A phenylalanine on a helix sits at the centre of this site on the carrier domain of dmxL2, a highly reducing polyketide synthase from Cryptosporiopsis sp.

Target: EASDSVLEALVRQVAKMFQTPPSEIDTSRFLHSYGIDSLVAIEIVNWVMREAKSTMTVFDVLAGVPMTTFCNRIAAKS

Starting antibody Fv: VH: EVQLVESGGGLVQPGGSLRLSCAASGFTVGDYIMSWVRQAPGKGPEWVANIFPGSDLTHYVDSVKGRFTISRDNAKNSLYLQMNSLRAEDTAVYYCARLDDDSGARFYWGQGTLVTVSS VL: DIQMTQSPSSLSASVGDRVTVTCRASEFIYDHLNWYQQKPGKAPKVLIYAADNLESGVPSRFSGSGSGTDFTLTISSLQPEDFATYYCQQYKHLDPTFGQGTKLEIK

Folding the sequences together gives this model.
Amino acid sequence: EASDSVLEALVRQVAKMFQTPPSEIDTSRFLHSYGIDSLVAIEIVNWVMREAKSTMTVFDVLAGVPMTTFCNRIAAKS
Amino acid sequence: EVQLVESGGGLVQPGGSLRLSCAASGFTVGDYIMSWVRQAPGKGPEWVANIFPGSDLTHYVDSVKGRFTISRDNAKNSLYLQMNSLRAEDTAVYYCARLDDDSGARFYWGQGTLVTVSS
Amino acid sequence: DIQMTQSPSSLSASVGDRVTVTCRASEFIYDHLNWYQQKPGKAPKVLIYAADNLESGVPSRFSGSGSGTDFTLTISSLQPEDFATYYCQQYKHLDPTFGQGTKLEIK
């Protein structure tokens, strides 16, 4: 539903940021397992606000939760 | 039951060093954002440092950068703060804290250990 | 960084009173604000998270409200165990910051 649409968009954004094909992004993994530092985390927070109107924080990005859980949180706060 | 027990505080001269420890139980420190937060006498709390799960990514308040190092030992389920080049303004109660991220980034605090930096 | 300013710095009240304390952020922080209670010699404990959510085990006489820059903690009927210092804390950015506190004293 809404979280699935957010997840597809996040996968494309992560793939773009790390120059990796979207098909190689494993959504069951933690966001920061792709080497996200604090500056990239801020960029993701800003992207989420622009594209999903969701008020996530850098702590949500850097938490040890799967991308799917992160996207569920985005959708819940839209 | 979640518990955080700090130790290693004491009296130290300016320029000295201390190592604080925090023994955690009821959860795995490696799964959470872990923090040190300090509170000077009569003042509000001040966040000092975080260590993030899944890596050894760390972040510090500007006033301690280059002097303090946060670390963890997952085998001992423990958090540490190495404090070097201590200054009088570092005098505070130091709390070990778990940062819960699933409903606000809020701190679950230990009982604290007092660090006094005085000549 | 984001400065958190609490008002009043202290107040006196009687058991049974309705008490409000406020917290103002120096920039827009959405609902990214927590409230803590601290008694002398003890660590702070969470009362309210994300502006208006009651922490498990906290009495329902505590409530939070506000968004953006202005936030309020309310105690609807003050009890003897509520005399403490209250802190707000923002988490919008990587560097969380706390207010200077509001000390609630018995009248």
């Amino acid at each position: 539903e809404a979280s699935d649409s957010v997840l597809e968009a996040l996968v494309r954004q992560v793939a773009k940021m790390f120059q990796t094909p979207p098909s190689e992004i494993d959504t069951s993994r933690f966001l920061h397992s792709y080497g996200i530092d604090s500056l990239v985390a801020i960029e993701i927070v800003n992207w989420v606000m622009r594209e999903a109107k969701s008020t996530m924080t850098v702590f949500d990005v850097l938490a040890g939760v799967p991308m799917t859980t992160f996207c569920n949180r985005i959708a819940a706060k839209s | 039951e979640v518990q955080l027990v700090e130790s290693g505080g004491g009296l130290v001269q300016p320029g000295g060093s201390l190592r604080l420890s925090c023994a955690a139980s009821g959860f795995t420190v490696g799964d959470y954002i872990m923090s040190w937060v300090r509170q000077a006498p009569g003042k509000g709390p001040e966040w000092v440092a975080n260590i993030f799960p899944g890596s050894d990514l760390t972040h510090y308040v500007d006033s301690v950068k280059g002097r303090f190092t946060i670390s963890r030992d997952n085998a001992k389920n423990s958090l540490y703060l190495q404090m070097n080049s201590l200054r009088a303004e570092d005098t505070a109660v130091y709390y070990c804290a778990r940062l819960d991220d699933d409903s606000g980034a809020r701190f679950y605090w230990g009982q604290g250990t007092l660090v006094t930096v005085s000549s | 960084d984001i400065q958190m300013t609490q008002s009043p710095s202290s107040l006196s009240a009687s058991v049974g009173d309705r008490v409000t304390v406020t917290c103002r952020a120096s920039e827009f922080i959405y609902d990214h604000l927590n409230w803590y209670q601290q008694k002398p010699g003890k660590a702070p404990k969470v009362l309210i998270y994300a502006a208006d959510n009651l922490e498990s085990g906290v009495p329902s006489r505590f409530s939070g409200s506000g968004s953006g820059t202005d936030f309020t903690l309310t105690i609807s009927s003050l009890q003897p165990e509520d005399f403490a210092t209250y802190y707000c804390q923002q988490y919008k950015h990587l560097d969380p910051t706390f207010g200077q506190g509001t000390k609630l004293e018995i009248k």

Numbering is sequential along each chain. Binder residues carry VH or VL, and all others belong to the target. The phenylalanine, F59, begins among VH I33, VH L99, VH A105, VL Y91 and VL P96. Every structure here is computed, and every outcome is inferred from those models rather than measured. The starting Fv is our first reference.

Q: What happens with VH G54->T/L99->P/D101->E and VL Y91->W?

A: A large predicted loss. The mutant cannot be placed reliably, so its contacts are unknown. In the reference, VH L99 and VL Y91 both lie against F59. Proline may distort CDR-H3 and tryptophan may crowd the ring, but neither is tested alone.

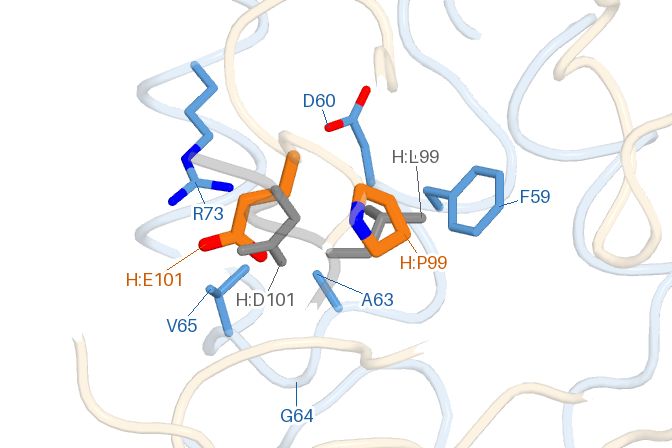
VH D101->E/L99->P near F59, A63 and R73, with old side chains gray, new ones orange and target residues blue. The close-ups each come from a single predicted structure, whose polar contacts are dashed; the description keeps to bonds found in a majority of the models.

Q: What about VH D102->E with VL L94->E/P96->I?

A: This mutant is expected to be a stronger binder and becomes the reference. In CDR-L3, VL I96 packs against F59 as proline does, while VL E94 only grazes the leucine's partners, S38 and V58. VH E102 stays marginal at R73, and VH P53 loses its backbone hydrogen bond to target H32. These contacts do not explain the gain.

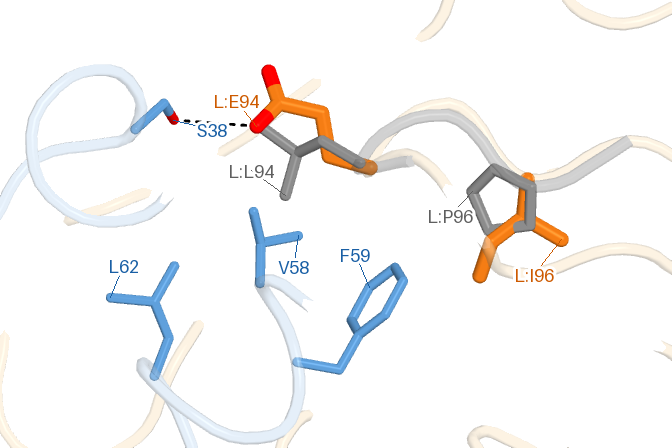
VL L94->E/P96->I beside S38, V58 and F59.

Q: How do the aromatic substitutions VH I33->Y/N50->F and VL Y30->H/E94->Y fare?

A: They bring a predicted loss. VH Y33, VH F50 and VL Y94 all reach F59, and both tyrosines hydrogen-bond to the target backbone. Yet VH L57 leaves L62, VH D101 loses its salt bridge to R73, and VL H32 loses its hydrogen bond to the T55 backbone. Extra bulk at the centre may displace the edges.

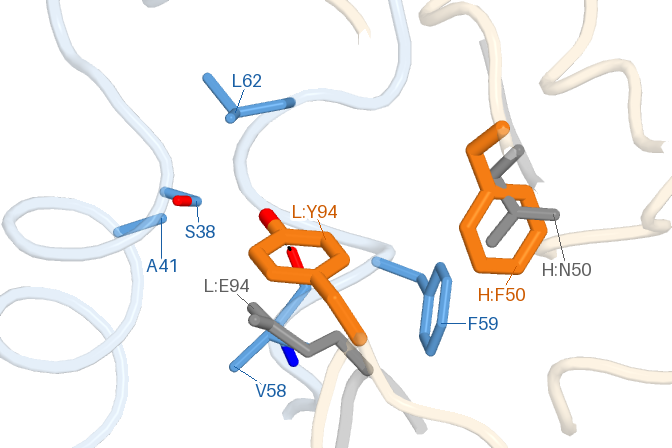
VL E94->Y and VH N50->F near S38, V58 and F59.

Q: What follows from VH A105->T with VL K92->E/H93->S?

A: A predicted gain, and a new reference. VH T105 keeps alanine's contact with F59, perhaps filling the space better, while the two CDR-L3 positions still only brush T57 and F59. Elsewhere, VH P53 recovers its bond to target H32, and VL H32 gains one to K77. The credit belongs to the set.

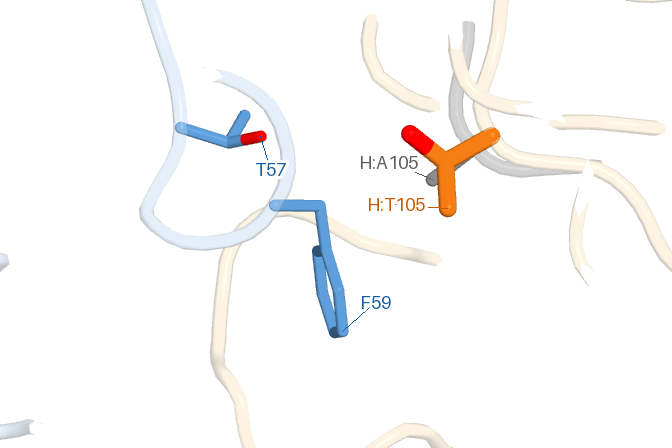
VH A105->T beside T57 and F59.

Q: Suppose we make VH F52->R/S55->K/L99->Y?

A: We get a large predicted loss, with no dependable pose. In the reference, VH F52 covers F59 and L62, VH L99 meets F59, and VH S55 skims target H32. Charged arginine is plausibly a poor partner for that nonpolar patch.

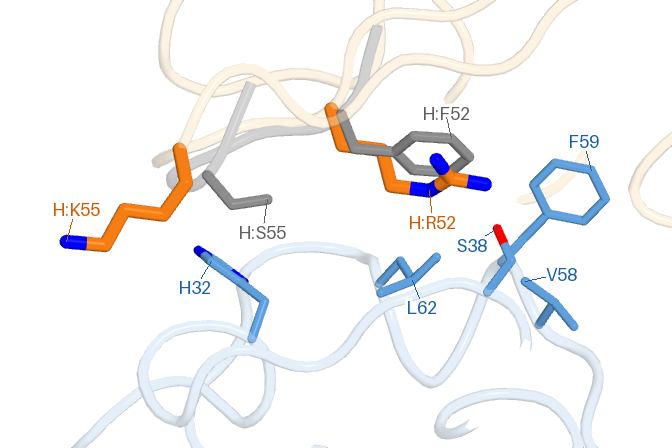
VH F52->R/S55->K laid onto the reference pose, near target H32, F59 and L62.

Q: And VH P53->V/G54->E with VL H32->P?

A: This is expected to be a much weaker binder, and its placement is uncertain. Proline cannot supply the hydrogen bonds that VL H32 makes to T55 and K77. Replacing the proline and glycine of CDR-H2 may also reshape the backbone that bonds to target H32.

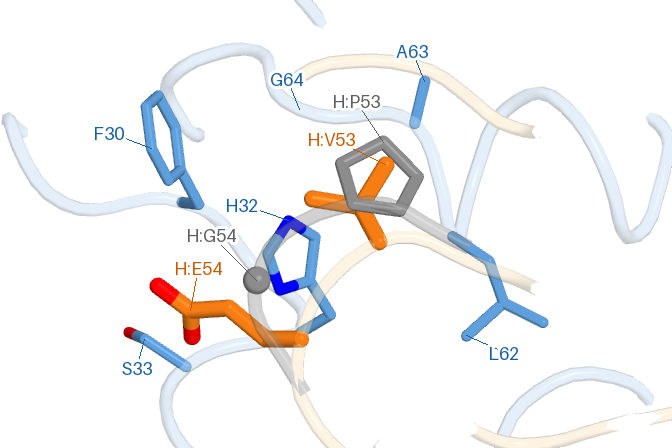
VH P53->V/G54->E near target H32, A63 and G64.

Q: What do VH I33->T/F52->T/L99->I and VL Y30->S do?

A: The result is a predicted loss. VH T33 has no lasting contact, VH T52 keeps L62 but releases F59, and VH I99 hardly reaches that ring. VL S30 still meets T55, so thinner packing around F59 seems the likelier cause.

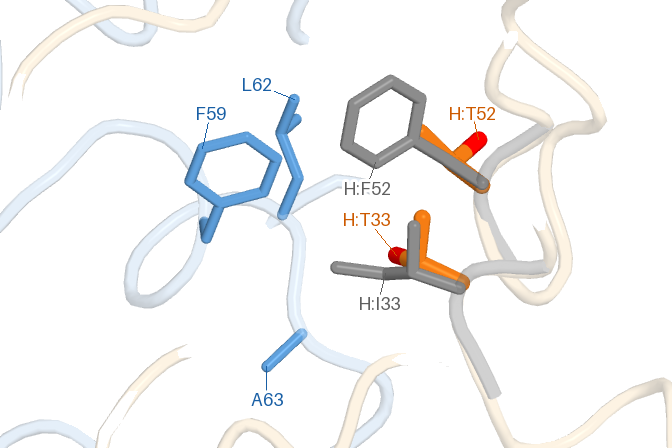
VH F52->T/I33->T beside F59, L62 and A63.

Q: Where do VH S55->D/D101->E and VL Y30->T/D31->G take us?

A: To a large predicted loss. VH D55, VH E101 and VL T30 keep their predecessors' contacts. In CDR-L1, VL G31 gives up a faint touch on K77, and VL H32 loses its bond to the T55 backbone. Glycine may loosen that loop, though the contacts hardly account for so large a drop.

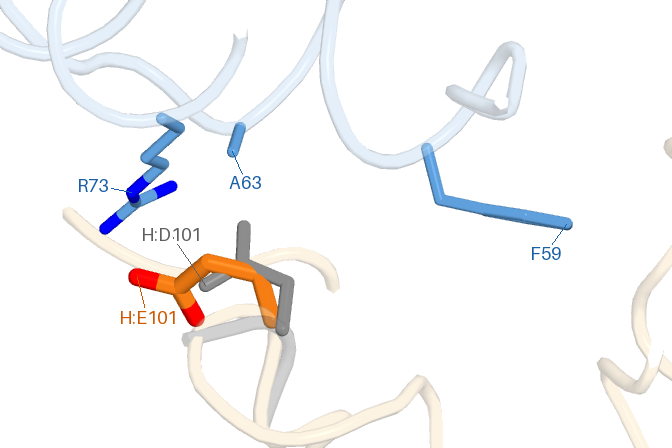
VH D101->E near F59, A63 and R73.

Q: How about VH I33->G/N50->Y with VL Y91->G?

A: A much weaker binder is expected, and no trustworthy pose emerges. The glycines remove two side chains that pack against F59, one also reaching A63 and the other T57. A tyrosine at VH 50, on the fringe of F59, apparently cannot compensate.

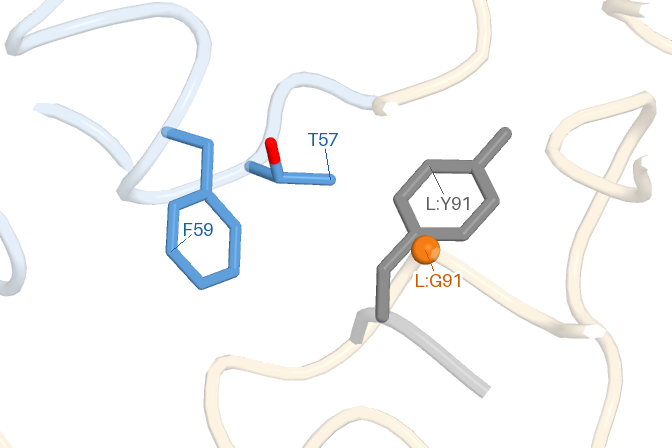
VL Y91->G beside T57 and F59.

Q: What would you expect of VH I33->W/F52->K/L57->N/D101->E?

A: The predicted loss is large, and the new contacts cannot be assigned. VH F52 and VH L57 both rest on L62 in the reference. Lysine and asparagine probably cover that leucine poorly, while tryptophan may be too big beside F59.

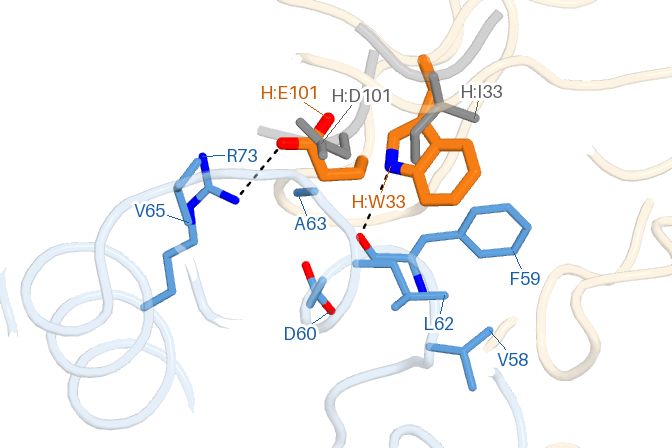
VH D101->E/I33->W near F59, L62, A63 and R73.

Q: What comes of VH D101->Y with VL E94->W/I96->T?

A: Again, a large predicted loss. VH Y101 adds contacts with V65 and R73, and VL W94 reaches L62. However, the hydrogen bond that VL E94 makes to S38 in the reference disappears, and VL T96 no longer holds F59. Added surface at the rim may not repay those losses.

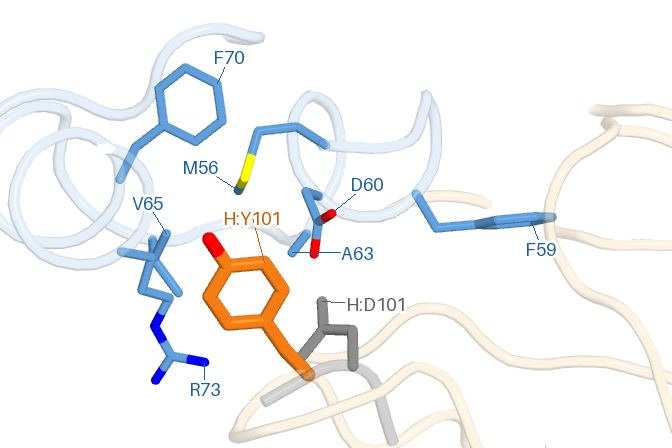
VH D101->Y among A63, V65 and R73.

Q: How does VH I33->L/G54->A/D101->P compare?

A: It is expected to be a weaker binder. VH L33 retains F59 but loses A63, which VH P101 still touches. VH A54 gains packing against target F30 and H32, and VH E102 forms a salt bridge with R73. With these additions, the contacts leave the loss unexplained.

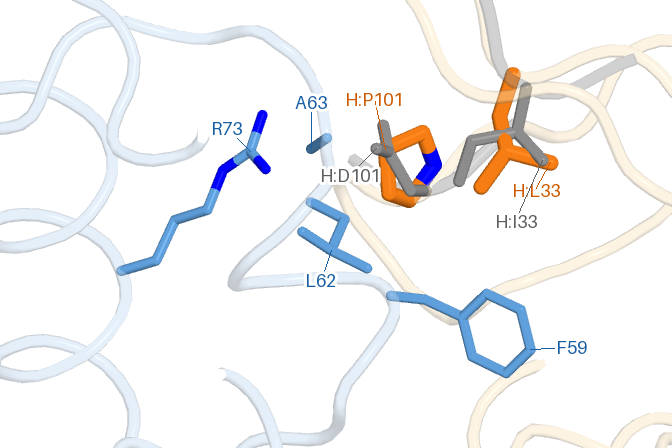
VH D101->P/I33->L near F59, A63 and R73.

Q: What if we try VH F52->Q/G54->F and VL E94->D?

A: A large loss is predicted. VH Q52 trades F59 for a hydrogen bond to S38, which the shorter VL D94 no longer bonds. VH F54 leans on target H32, but VH P53 loses its bond there and VH L57 leaves L62, suggesting that CDR-H2 shifts.

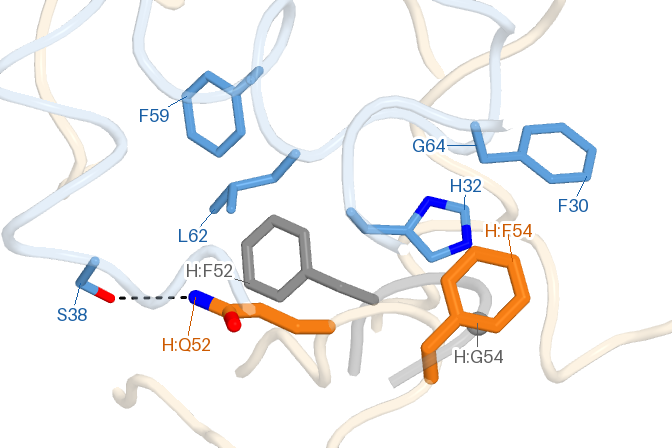
VH F52->Q/G54->F near target H32, S38, F59 and L62.

Q: And VH G30->S/D100->E/D101->V/F107->M?

A: This is a predicted gain, and the mutant becomes the reference. Of the four new residues, only VH V101 steadily touches the target, keeping A63 and adding D60. Removing a negative charge beside that aspartate may help, although the other substitutions could act indirectly. VH P53 also gains A63 and VH E102 settles against R73, while VH F52 releases F59.

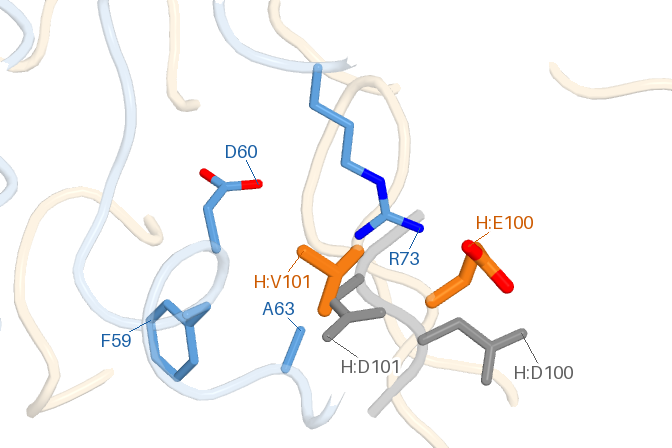
VH D101->V/D100->E near D60, A63 and R73.

Q: What is the effect of VH I33->V/P53->A/T105->I?

A: The mutant is expected to be a much weaker binder. VH V33 loses F59 and A63, and VH A53 loses both its close packing and the backbone bond to target H32. VH I105 still meets F59. Modest substitutions can evidently add up, here perhaps through shorter reach and a more flexible CDR-H2.

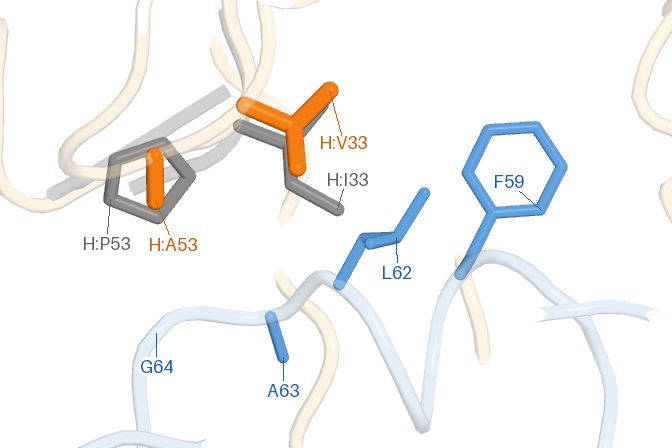
VH P53->A/I33->V near F59, L62, A63 and G64.

The best design carries VH G30->S/D100->E/D101->V/D102->E/A105->T/F107->M and VL K92->E/H93->S/L94->E/P96->I. Its interface is confidently modelled, and it is expected to be a much stronger binder than the start.

Final design: VH: EVQLVESGGGLVQPGGSLRLSCAASGFTVSDYIMSWVRQAPGKGPEWVANIFPGSDLTHYVDSVKGRFTISRDNAKNSLYLQMNSLRAEDTAVYYCARLEVESGTRMYWGQGTLVTVSS VL: DIQMTQSPSSLSASVGDRVTVTCRASEFIYDHLNWYQQKPGKAPKVLIYAADNLESGVPSRFSGSGSGTDFTLTISSLQPEDFATYYCQQYESEDITFGQGTKLEIK

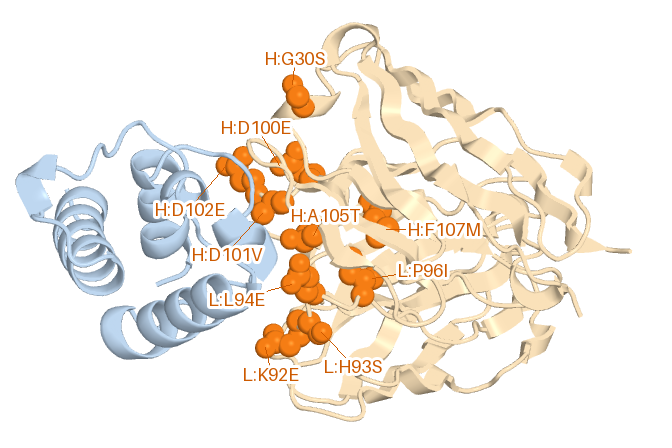
The final complex, with the target pale blue, the binder pale orange and side chains that differ from the start as orange spheres.

The predictions favor a snug, largely nonpolar enclosure for F59, built from VH I33, VH L99, VH T105, VL Y91 and VL I96, with hydrophobic VH F52 and VH L57 over L62. Beside D60 and A63 they favor a compact, uncharged valine at VH 101. At the rim they favor hydrogen bonds from the VH P53 backbone to target H32, from VL H32 to the T55 backbone and from VL E94 to S38, plus a salt bridge between VL D31 and K77.

Because substitutions always come in groups, these preferences remain inferences. The predicted losses argue against shrinking or crowding the side chains around F59, putting polar residues over L62, and disturbing VH P53, VH G54 or CDR-L1.